Engineer: The surface in question is a patch of strands and adjoining loops on a CSD domain-containing protein from Schitoviridae, and an antibody Fv covers it.

The target sequence is: MTQPQNGTVTWFSKVKGYGFAKVEGIEGDVMVHQSVIAMDGYRFLKPNQEITIVGTEQTDRGLRAVKVEV

The starting design is: VH: QVQLVQSGAEVKKPGASVKVSCKASGYTFTDKAIHWVRQAPGQGLEWMGRIKTDDGDTKYAPRLQDRVTMTRDTSTSTVYMELSSLRSEDTAVYYCARGDNFNRYYWGQGTTVTVSS VL: DVVMTQSPLSLPVTLGQPASISCKSSQSLLDEPGINLLNWFQQRPGQSPRRLIYWAFNRDSGVPDRFSGSGSGTDFTLKISRVEAEDVGVYYCMQDKEVPYTFGQGTRLEIK

The predicted pose of the binder on its target:
Amino acid sequence: MTQPQNGTVTWFSKVKGYGFAKVEGIEGDVMVHQSVIAMDGYRFLKPNQEITIVGTEQTDRGLRAVKVEV
Amino acid sequence: QVQLVQSGAEVKKPGASVKVSCKASGYTFTDKAIHWVRQAPGQGLEWMGRIKTDDGDTKYAPRLQDRVTMTRDTSTSTVYMELSSLRSEDTAVYYCARGDNFNRYYWGQGTTVTVSS
Amino acid sequence: DVVMTQSPLSLPVTLGQPASISCKSSQSLLDEPGINLLNWFQQRPGQSPRRLIYWAFNRDSGVPDRFSGSGSGTDFTLKISRVEAEDVGVYYCMQDKEVPYTFGQGTRLEIK
């Protein structure tokens, strides 16, 4: 389950350090934590930003991205 | 529409067991864990445990772990909670709930279990 | 066990006025930076509970925006900006960081 998937950010909070995206082929929201965003400097996303999701994992609390490329 | 439909009310004597069912519909059953929460008359909510419906993995509240068993049947999209060695303080409404912090939380209608001599 | 303490336990409010409910945990609910594993539930009379807020401030789908959550660590607040008749019920905070997951005692909101 490592094929990259297209995602679109619904919202992201710079202050809280996380947000959510809709991801191609996945029902419901996928959580994106700042720590999995592959970028230099301060890691954050903007609403409606197109991103690449590389892997997801199911946790007790829901589905989250393993790696996000911008 | 997501629904969780529970089995009917039960009246039990102390020392007996009860098994409550929770049938899920409107979503892929194996995608989301099911929690059990009970509420004694006039009291607050108590978490009993949860079962992951994909592999059957369970976590139980420590004070109940010796008496509670949760199972699931993927072919009928149903989870079960069995509580043994019943006592009067087990009288409560028992709820199943689909727990997922990223998506909507859904609750069954509740099952009243009355334990009396 | 993580003890969840709510105040007030009884909250009479005039229609249209704001309401505020406090929830304090005996341990920090911070899991990852910016993530506090604190939920708010509403139970209307005779009904099953309904989640309002997860991760301290995120509203569930379909929850009116007059409900908001705030707080971090051990101190959390649920606010209703303008109380409506349909808001009557008992409100519970709940932590899902440590097993057993635990609820506050509940706050009964009534229209006076």

What does that surface offer?

Analyst: It has an aromatic and hydrophobic face, with Tyr18, Phe20 and Met31, and a charged loop carrying Asp60 and Arg61. Target residues take no prefix, while H: and L: mark the binder's heavy and light chains, each numbered sequentially. All structures and binding effects here are computed, not measured.

Engineer: Is H:Asn103→Pro, in CDR-H3, expected to increase affinity for the target?

Analyst: Yes, an increase is expected, and this becomes the running best. The asparagine only grazes Gly28 and Asp29, whereas proline rests against Gly28. Next door, H:Phe102 gains a backbone-to-backbone hydrogen bond with Asp29, and H:Val2 meets Glu27. Proline restricts the backbone, so it may hold the loop in a shape that suits this surface.

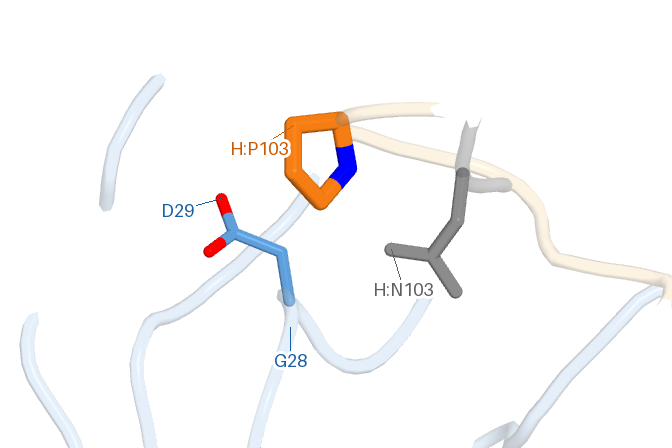
H:Asn103→Pro near Gly28 and Asp29, with the old side chain gray, the new one orange and target residues blue. The close-ups each come from a single predicted structure, whose polar contacts are dashed; the text goes by what most predictions agree on, which may be fewer bonds.

Engineer: Does H:Asp100→Pro, in the same loop, reduce the binder's hold?

Analyst: Yes, the predicted hold is greatly reduced, so the aspartate stays. It sits near the similarly charged Glu27, which makes removing it look attractive. But the proline variant cannot be placed reliably on the target, so there are no new contacts to explain the loss.

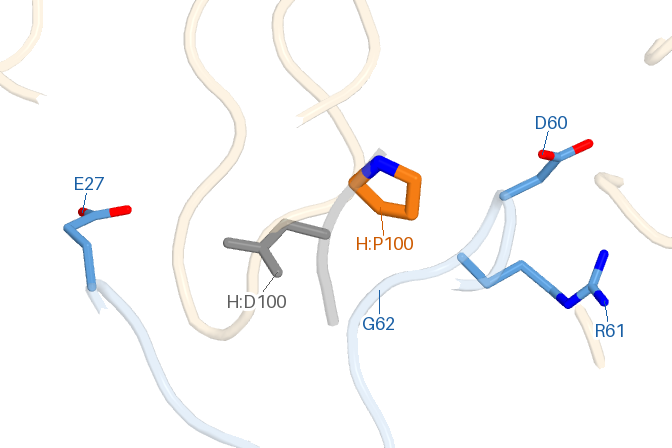
H:Asp100→Pro with target residues Glu27, Asp60, Arg61 and Gly62.

Engineer: If L:Glu32→Asp were adopted in CDR-L1, would it be worth keeping?

Analyst: Not especially; predicted binding barely changes, and the running best stands. Glutamate forms a salt bridge with Arg64, while the shorter aspartate just brushes His33. That bridge apparently contributes little.

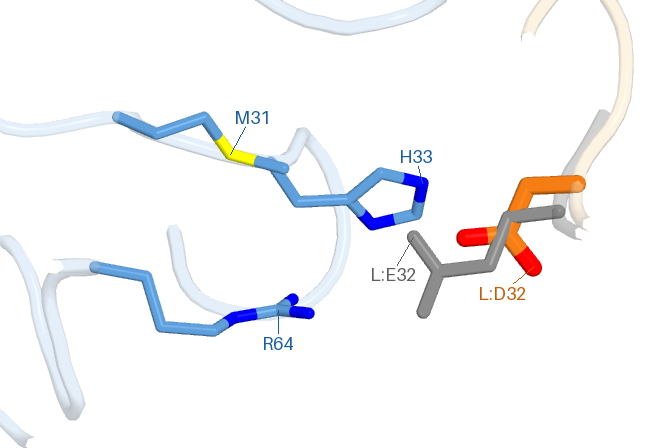
L:Glu32→Asp with target residues Met31, His33 and Arg64.

Engineer: Tell me whether H:Thr28→Val in CDR-H1, together with H:Gly99→Asp in CDR-H3, raises, lowers or preserves binding.

Analyst: The pair lowers predicted binding and is dropped. Either residue at H:28 only skims Gly25. H:Asp99 presses against Asp60 and Arg61, which glycine scarcely reached, and bonds to the Arg61 backbone. Meanwhile H:Asn101 trades a hydrogen bond to that backbone for one to Asp29's, H:Phe102 leaves Phe20, and H:Asp31 loses its bond to Gln58. Crowding an acid against Asp60 could be responsible, but neither mutation is tested alone.

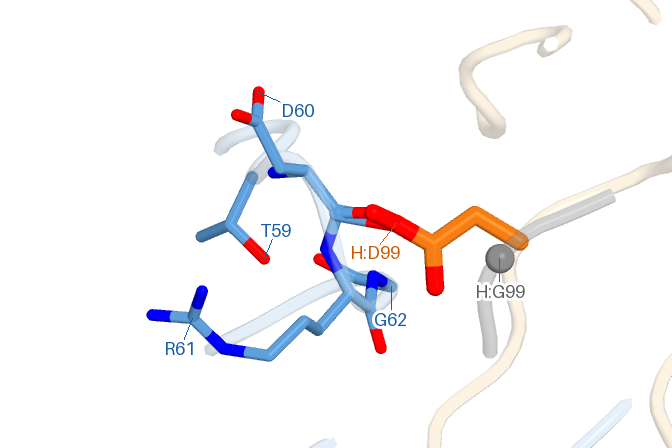
H:Gly99→Asp with the target loop from Thr59 to Gly62.

Engineer: Is H:Asn101→Ser, in CDR-H3, expected to increase affinity?

Analyst: Yes, a large increase is expected, and it joins the running best. Serine keeps the asparagine's contact with Phe20 and its hydrogen bonds to the Arg61 backbone, but no longer leans on Arg61. H:Phe102 reaches Thr10 and H:Asp100 escapes Glu27, although the H:Lys59 salt bridge to Asp60 and the H:Phe102 bond to Asp29 disappear. The smaller side chain may let the loop settle more comfortably.

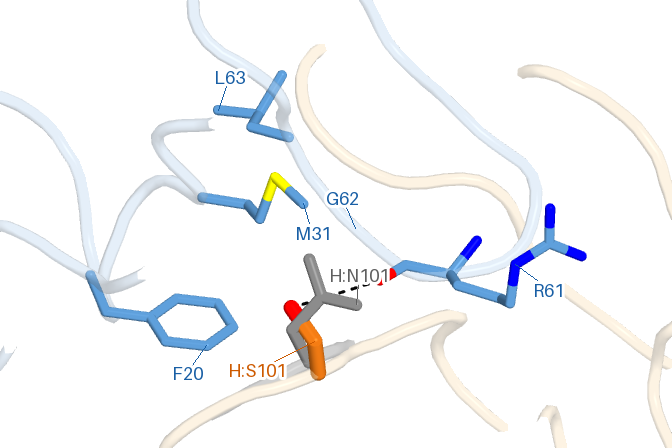
H:Asn101→Ser with target residues Phe20, Met31 and Arg61 to Leu63.

Engineer: Does L:Pro33→Leu, in CDR-L1, loosen the hold?

Analyst: No, the modelled hold is essentially unaffected, and proline stays. Proline lies at the edge of Lys16, while leucine sits against His33. Hydrogen bonds appear from H:Phe102 to Asp29 and from L:Asn58 to Lys16, but L:Glu32 loses its links to His33 and Arg64. The gains and losses may cancel.

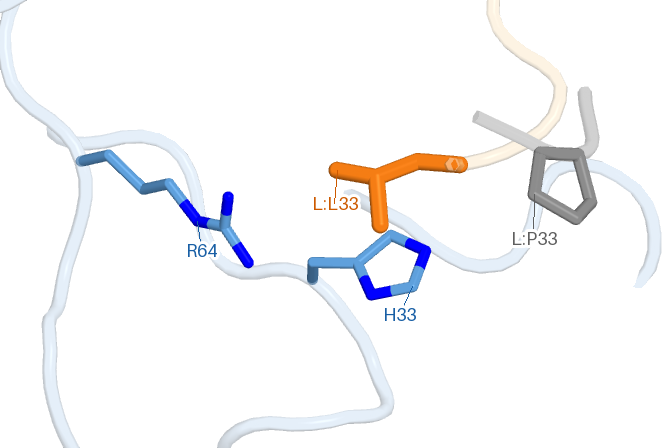
L:Pro33→Leu near His33 and Arg64, with the old binder laid onto the new pose.

Engineer: Would H:Lys52→His, in CDR-H2, be worth keeping for binding?

Analyst: No, predicted binding declines, so lysine remains. Histidine preserves the contact with Gln58 and adds a hydrogen bond to Asp60. However, H:Phe102 comes away from Thr10 and Trp11, which may cost more than the new bond supplies.

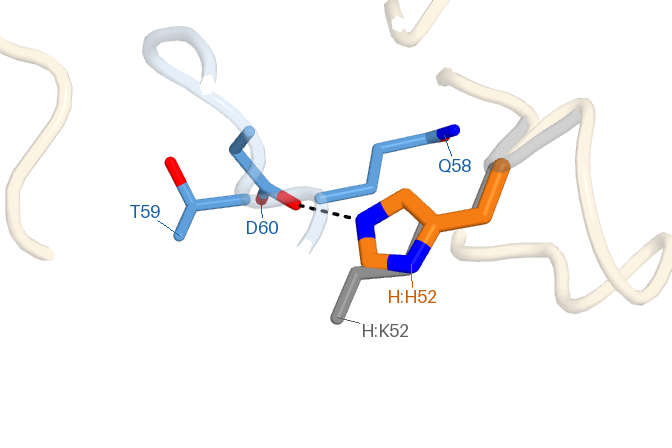
H:Lys52→His with target residues Gln58, Thr59 and Asp60.

Engineer: Does H:Phe102→Leu, in CDR-H3, raise, lower or preserve binding?

Analyst: It lowers predicted binding sharply and is not kept. The phenyl ring spans Thr10, Trp11, Phe20 and Asp29, whereas leucine reaches only Phe20 and Asp29. H:Asp100 also ends up near Glu27 again. Leucine is hydrophobic too, but it seems to lack the flat breadth this aromatic patch calls for.

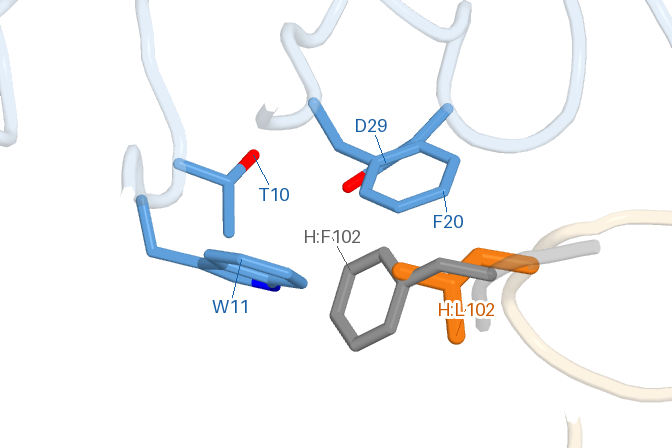
H:Phe102→Leu with target residues Thr10, Trp11, Phe20 and Asp29.

Engineer: Is H:Phe102→Trp expected to increase affinity?

Analyst: No; a large decrease is expected, and phenylalanine stays. Tryptophan retains Phe20 but gives up Thr10, Trp11 and Asp29 for Met31, Arg61, Gly62 and Leu63. H:Ser101 loses Phe20, H:Lys32 loses Leu63, and H:Thr53 loses a hydrogen bond to Gln58. The larger ring probably cannot fit the same spot, so size appears to matter along with aromatic character.

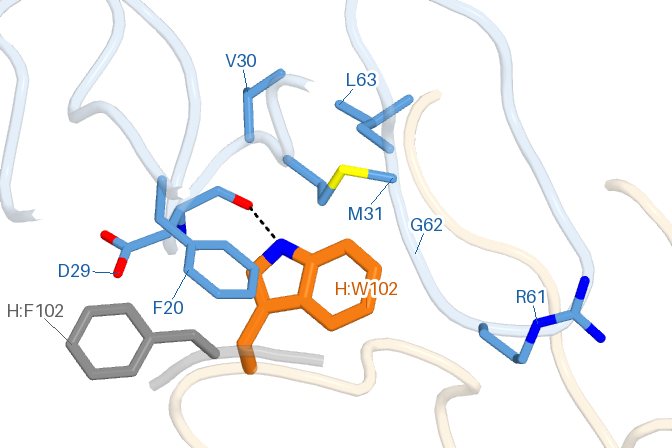
H:Phe102→Trp with target residues including Phe20, Met31, Arg61 and Leu63.

Engineer: Does H:Ala33→Tyr, in CDR-H1, weaken the hold on the target?

Analyst: Yes, the computed hold is reduced, and the running best is unchanged. Alanine bonds to Gln58 through its backbone. Tyrosine instead lies across Gln58, Thr59 and Asp60. H:Asp100 gains contacts there too, but H:Thr30 loses its bond to Gln58, and H:Val2 and H:Tyr27 part from Glu27. The bulky ring may push the heavy chain out of position.

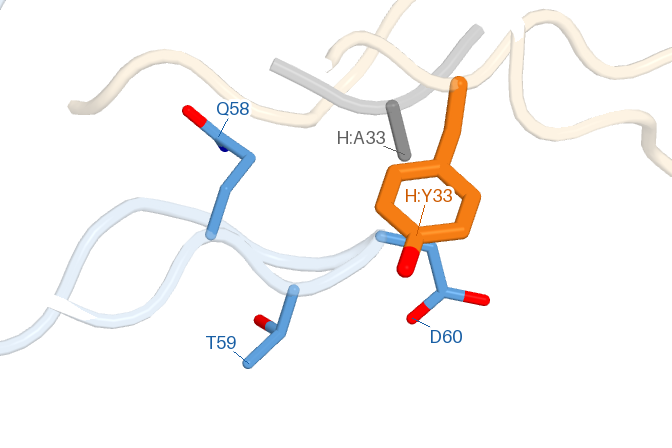
H:Ala33→Tyr with target residues Gln58, Thr59 and Asp60.

Engineer: If H:Ile51→His in CDR-H2 and L:Ile35→Trp in CDR-L1 were adopted together, would they be worth keeping?

Analyst: No, predicted binding declines steeply, and both are dropped. Beforehand, H:Ile51 hardly reaches Gln58 and L:Ile35 rests on Tyr18. Afterwards there is no dependable bound arrangement, so contacts cannot explain the result or assign it to either mutation.

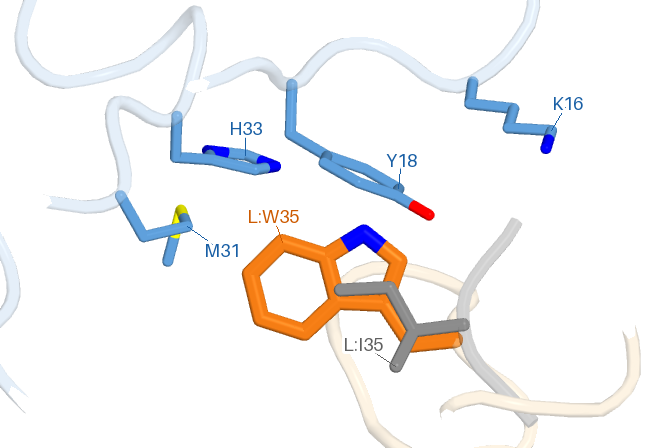
L:Ile35→Trp with target residues Lys16, Tyr18, Met31 and His33.

Engineer: Indicate whether L:Leu37→Asp, in CDR-L1, raises, lowers or preserves binding.

Analyst: It lowers computed binding by a wide margin, so leucine stays. Leucine lies against Arg61, and aspartate forms a salt bridge with it instead, while the backbone of L:Asp96 loses its hydrogen bond to that arginine. Taking a carboxylate out of water is costly, and the bridge probably fails to repay both that and the lost contacts.

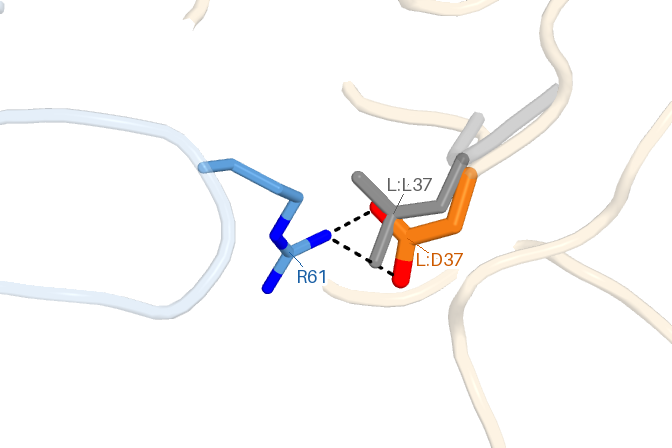
L:Leu37→Asp beside target residue Arg61.

Engineer: Is L:Trp55→Ile, in CDR-L2, expected to increase affinity?

Analyst: No; a decrease is expected, and tryptophan is retained. Its broad ring covers Tyr18, Phe20 and Met31, while isoleucine reaches only Tyr18. L:Asn58 picks up Trp11, but H:Phe102 loses Thr10 and Trp11. The smaller side chain likely leaves too much of this hydrophobic face uncovered.

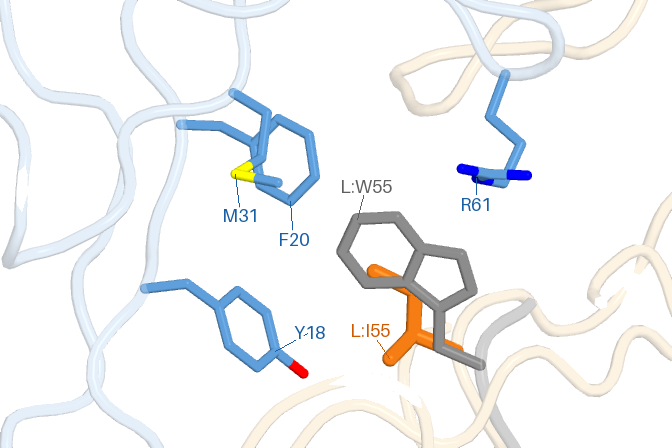
L:Trp55→Ile with target residues Tyr18, Phe20, Met31 and Arg61.

Engineer: With H:Ser101 now beside it, does H:Asp100→Pro reduce the hold?

Analyst: Yes, the predicted hold is again greatly reduced, and aspartate stays. Here it only brushes Arg61 and Gly62, while proline presses on Asp60 and Arg61. Salt bridges form from H:Lys32 to Glu27 and from H:Lys59 to Asp60, but H:His35 and H:Thr53 lose hydrogen bonds to Asp60 and Gln58 respectively, and H:Asp31 leaves Leu63. Both trials suggest that proline here forces an unsuitable loop shape.

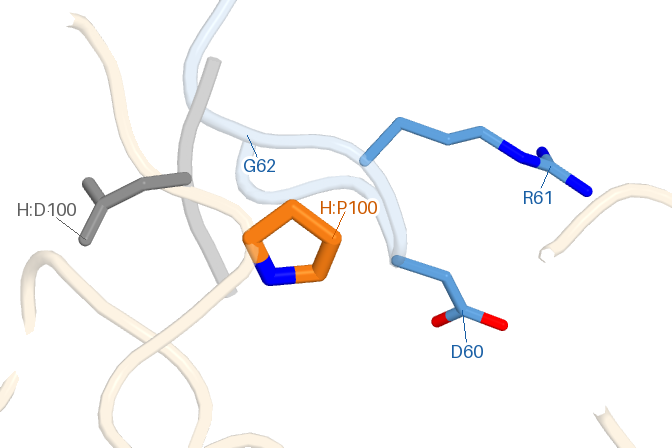
H:Asp100→Pro with target residues Asp60, Arg61 and Gly62.

Engineer: Would H:Ala33→Thr in CDR-H1, combined with L:Phe57→Ser in CDR-L2, be worth keeping?

Analyst: Yes, predicted binding improves, and both enter the running best. Threonine keeps alanine's backbone bond to Gln58, adds hydrogen bonds to Gln58 and the Thr59 backbone, and nestles against Gln58 and Asp60. Serine hydrogen-bonds to Lys16, which phenylalanine only grazed, and L:Asn58 bonds to it too. H:Lys52 loses contact with Gln58, and L:Glu32 its bond to His33. Small hydroxyl side chains plausibly suit both polar sites, though this trial cannot divide the credit.

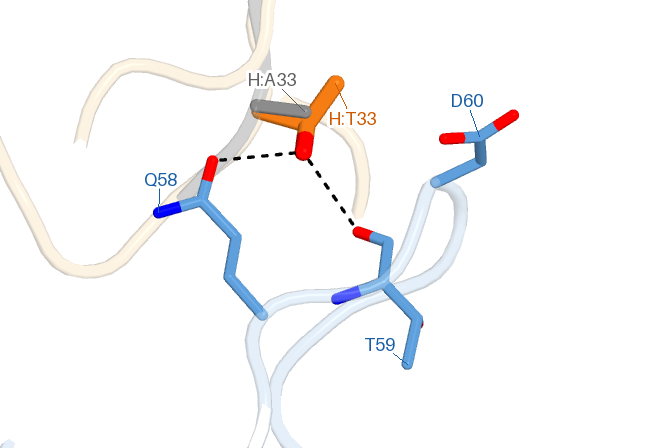
H:Ala33→Thr with target residues Gln58, Thr59 and Asp60.

Engineer: Does H:Pro103→Asn, restoring the starting residue, raise, lower or preserve binding?

Analyst: It lowers predicted binding greatly, so proline stays. Both residues sit against Gly28 here, so that contact is unlikely to be the reason. Instead, H:Ser101 shifts from Phe20 to Arg61, H:Phe102 exchanges Thr10 and Trp11 for Met31, and H:Asp100 approaches Glu27. This supports the idea that proline positions its neighbours.

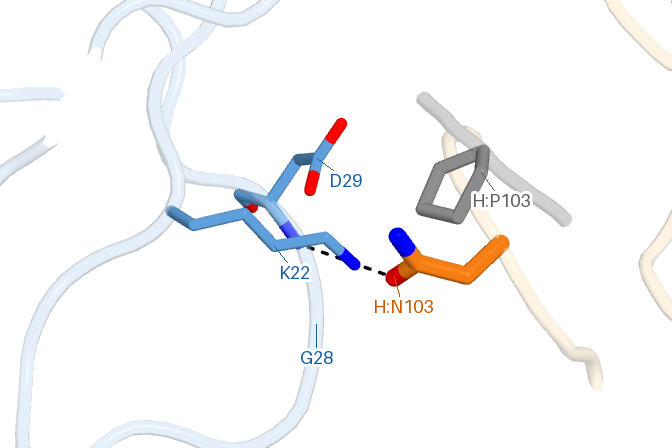
H:Pro103→Asn with target residues Lys22, Gly28 and Asp29.

Engineer: Are H:Lys32→Asn in CDR-H1 and L:Gly34→Trp in CDR-L1 together expected to increase affinity?

Analyst: No; a decrease is expected, and neither is kept. Lysine lies against Leu63, whereas asparagine merely skims Gln58. Glycine has only faint contact with Lys16 and Tyr18, while tryptophan leans on Lys16 and bonds to the Val15 backbone. H:Phe102 also loses Trp11. The lost packing may outweigh the additions, but neither mutation can be singled out.

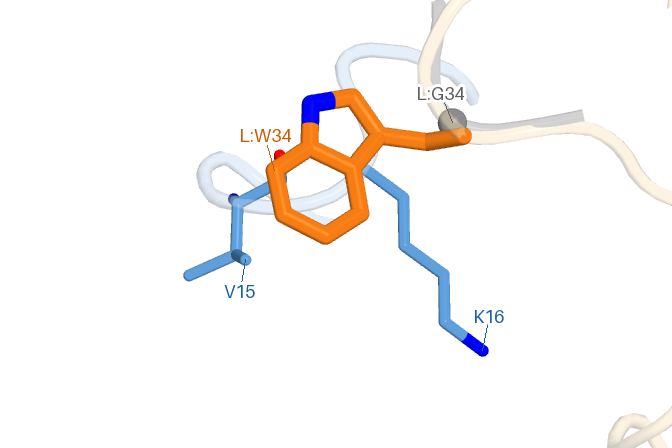
L:Gly34→Trp with target residues Val15 and Lys16.

Engineer: Which design ranks highest overall?

Analyst: The one carrying H:Ala33→Thr, H:Asn101→Ser, H:Asn103→Pro and L:Phe57→Ser. It is predicted to bind far better than the start, and its interface is modelled with confidence.

Its sequence is: VH: QVQLVQSGAEVKKPGASVKVSCKASGYTFTDKTIHWVRQAPGQGLEWMGRIKTDDGDTKYAPRLQDRVTMTRDTSTSTVYMELSSLRSEDTAVYYCARGDSFPRYYWGQGTTVTVSS VL: DVVMTQSPLSLPVTLGQPASISCKSSQSLLDEPGINLLNWFQQRPGQSPRRLIYWASNRDSGVPDRFSGSGSGTDFTLKISRVEAEDVGVYYCMQDKEVPYTFGQGTRLEIK

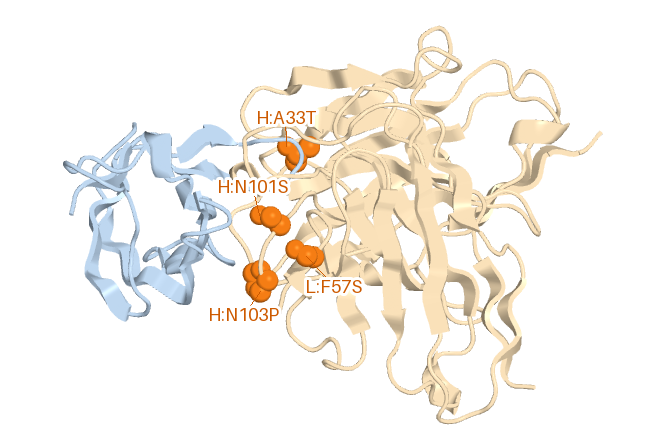
The whole final complex, with the target pale blue, the binder pale orange and side chains that differ from the start as orange spheres.

Engineer: What does this target want from a binder?

Analyst: On the hydrophobic face, the predictions favor well-fitted aromatics: H:Phe102 against Thr10, Trp11 and Phe20, and L:Trp55 across Tyr18, Phe20 and Met31. They favor a small serine at H:101 and proline at H:103, apparently to seat the phenylalanine between them.

Along Gln58 to Arg61, the preferred design combines hydrogen bonds from the heavy chain, a salt bridge from H:Arg50 to Asp60, and nonpolar L:Leu37 against Arg61. The small hydroxyl residues H:Thr33 and L:Ser57, facing Gln58 and Lys16 respectively, are favored as a pair. L:32 and L:33 tolerate the mutations tried.

The predictions disfavor proline at H:100, leucine or tryptophan at H:102, tyrosine at H:33, histidine at H:52, isoleucine at L:55 and aspartate at L:37. Overall, they favor preserving the aromatic packing and backbone hydrogen bonds over adding a salt bridge or extra bulk that disturbs them.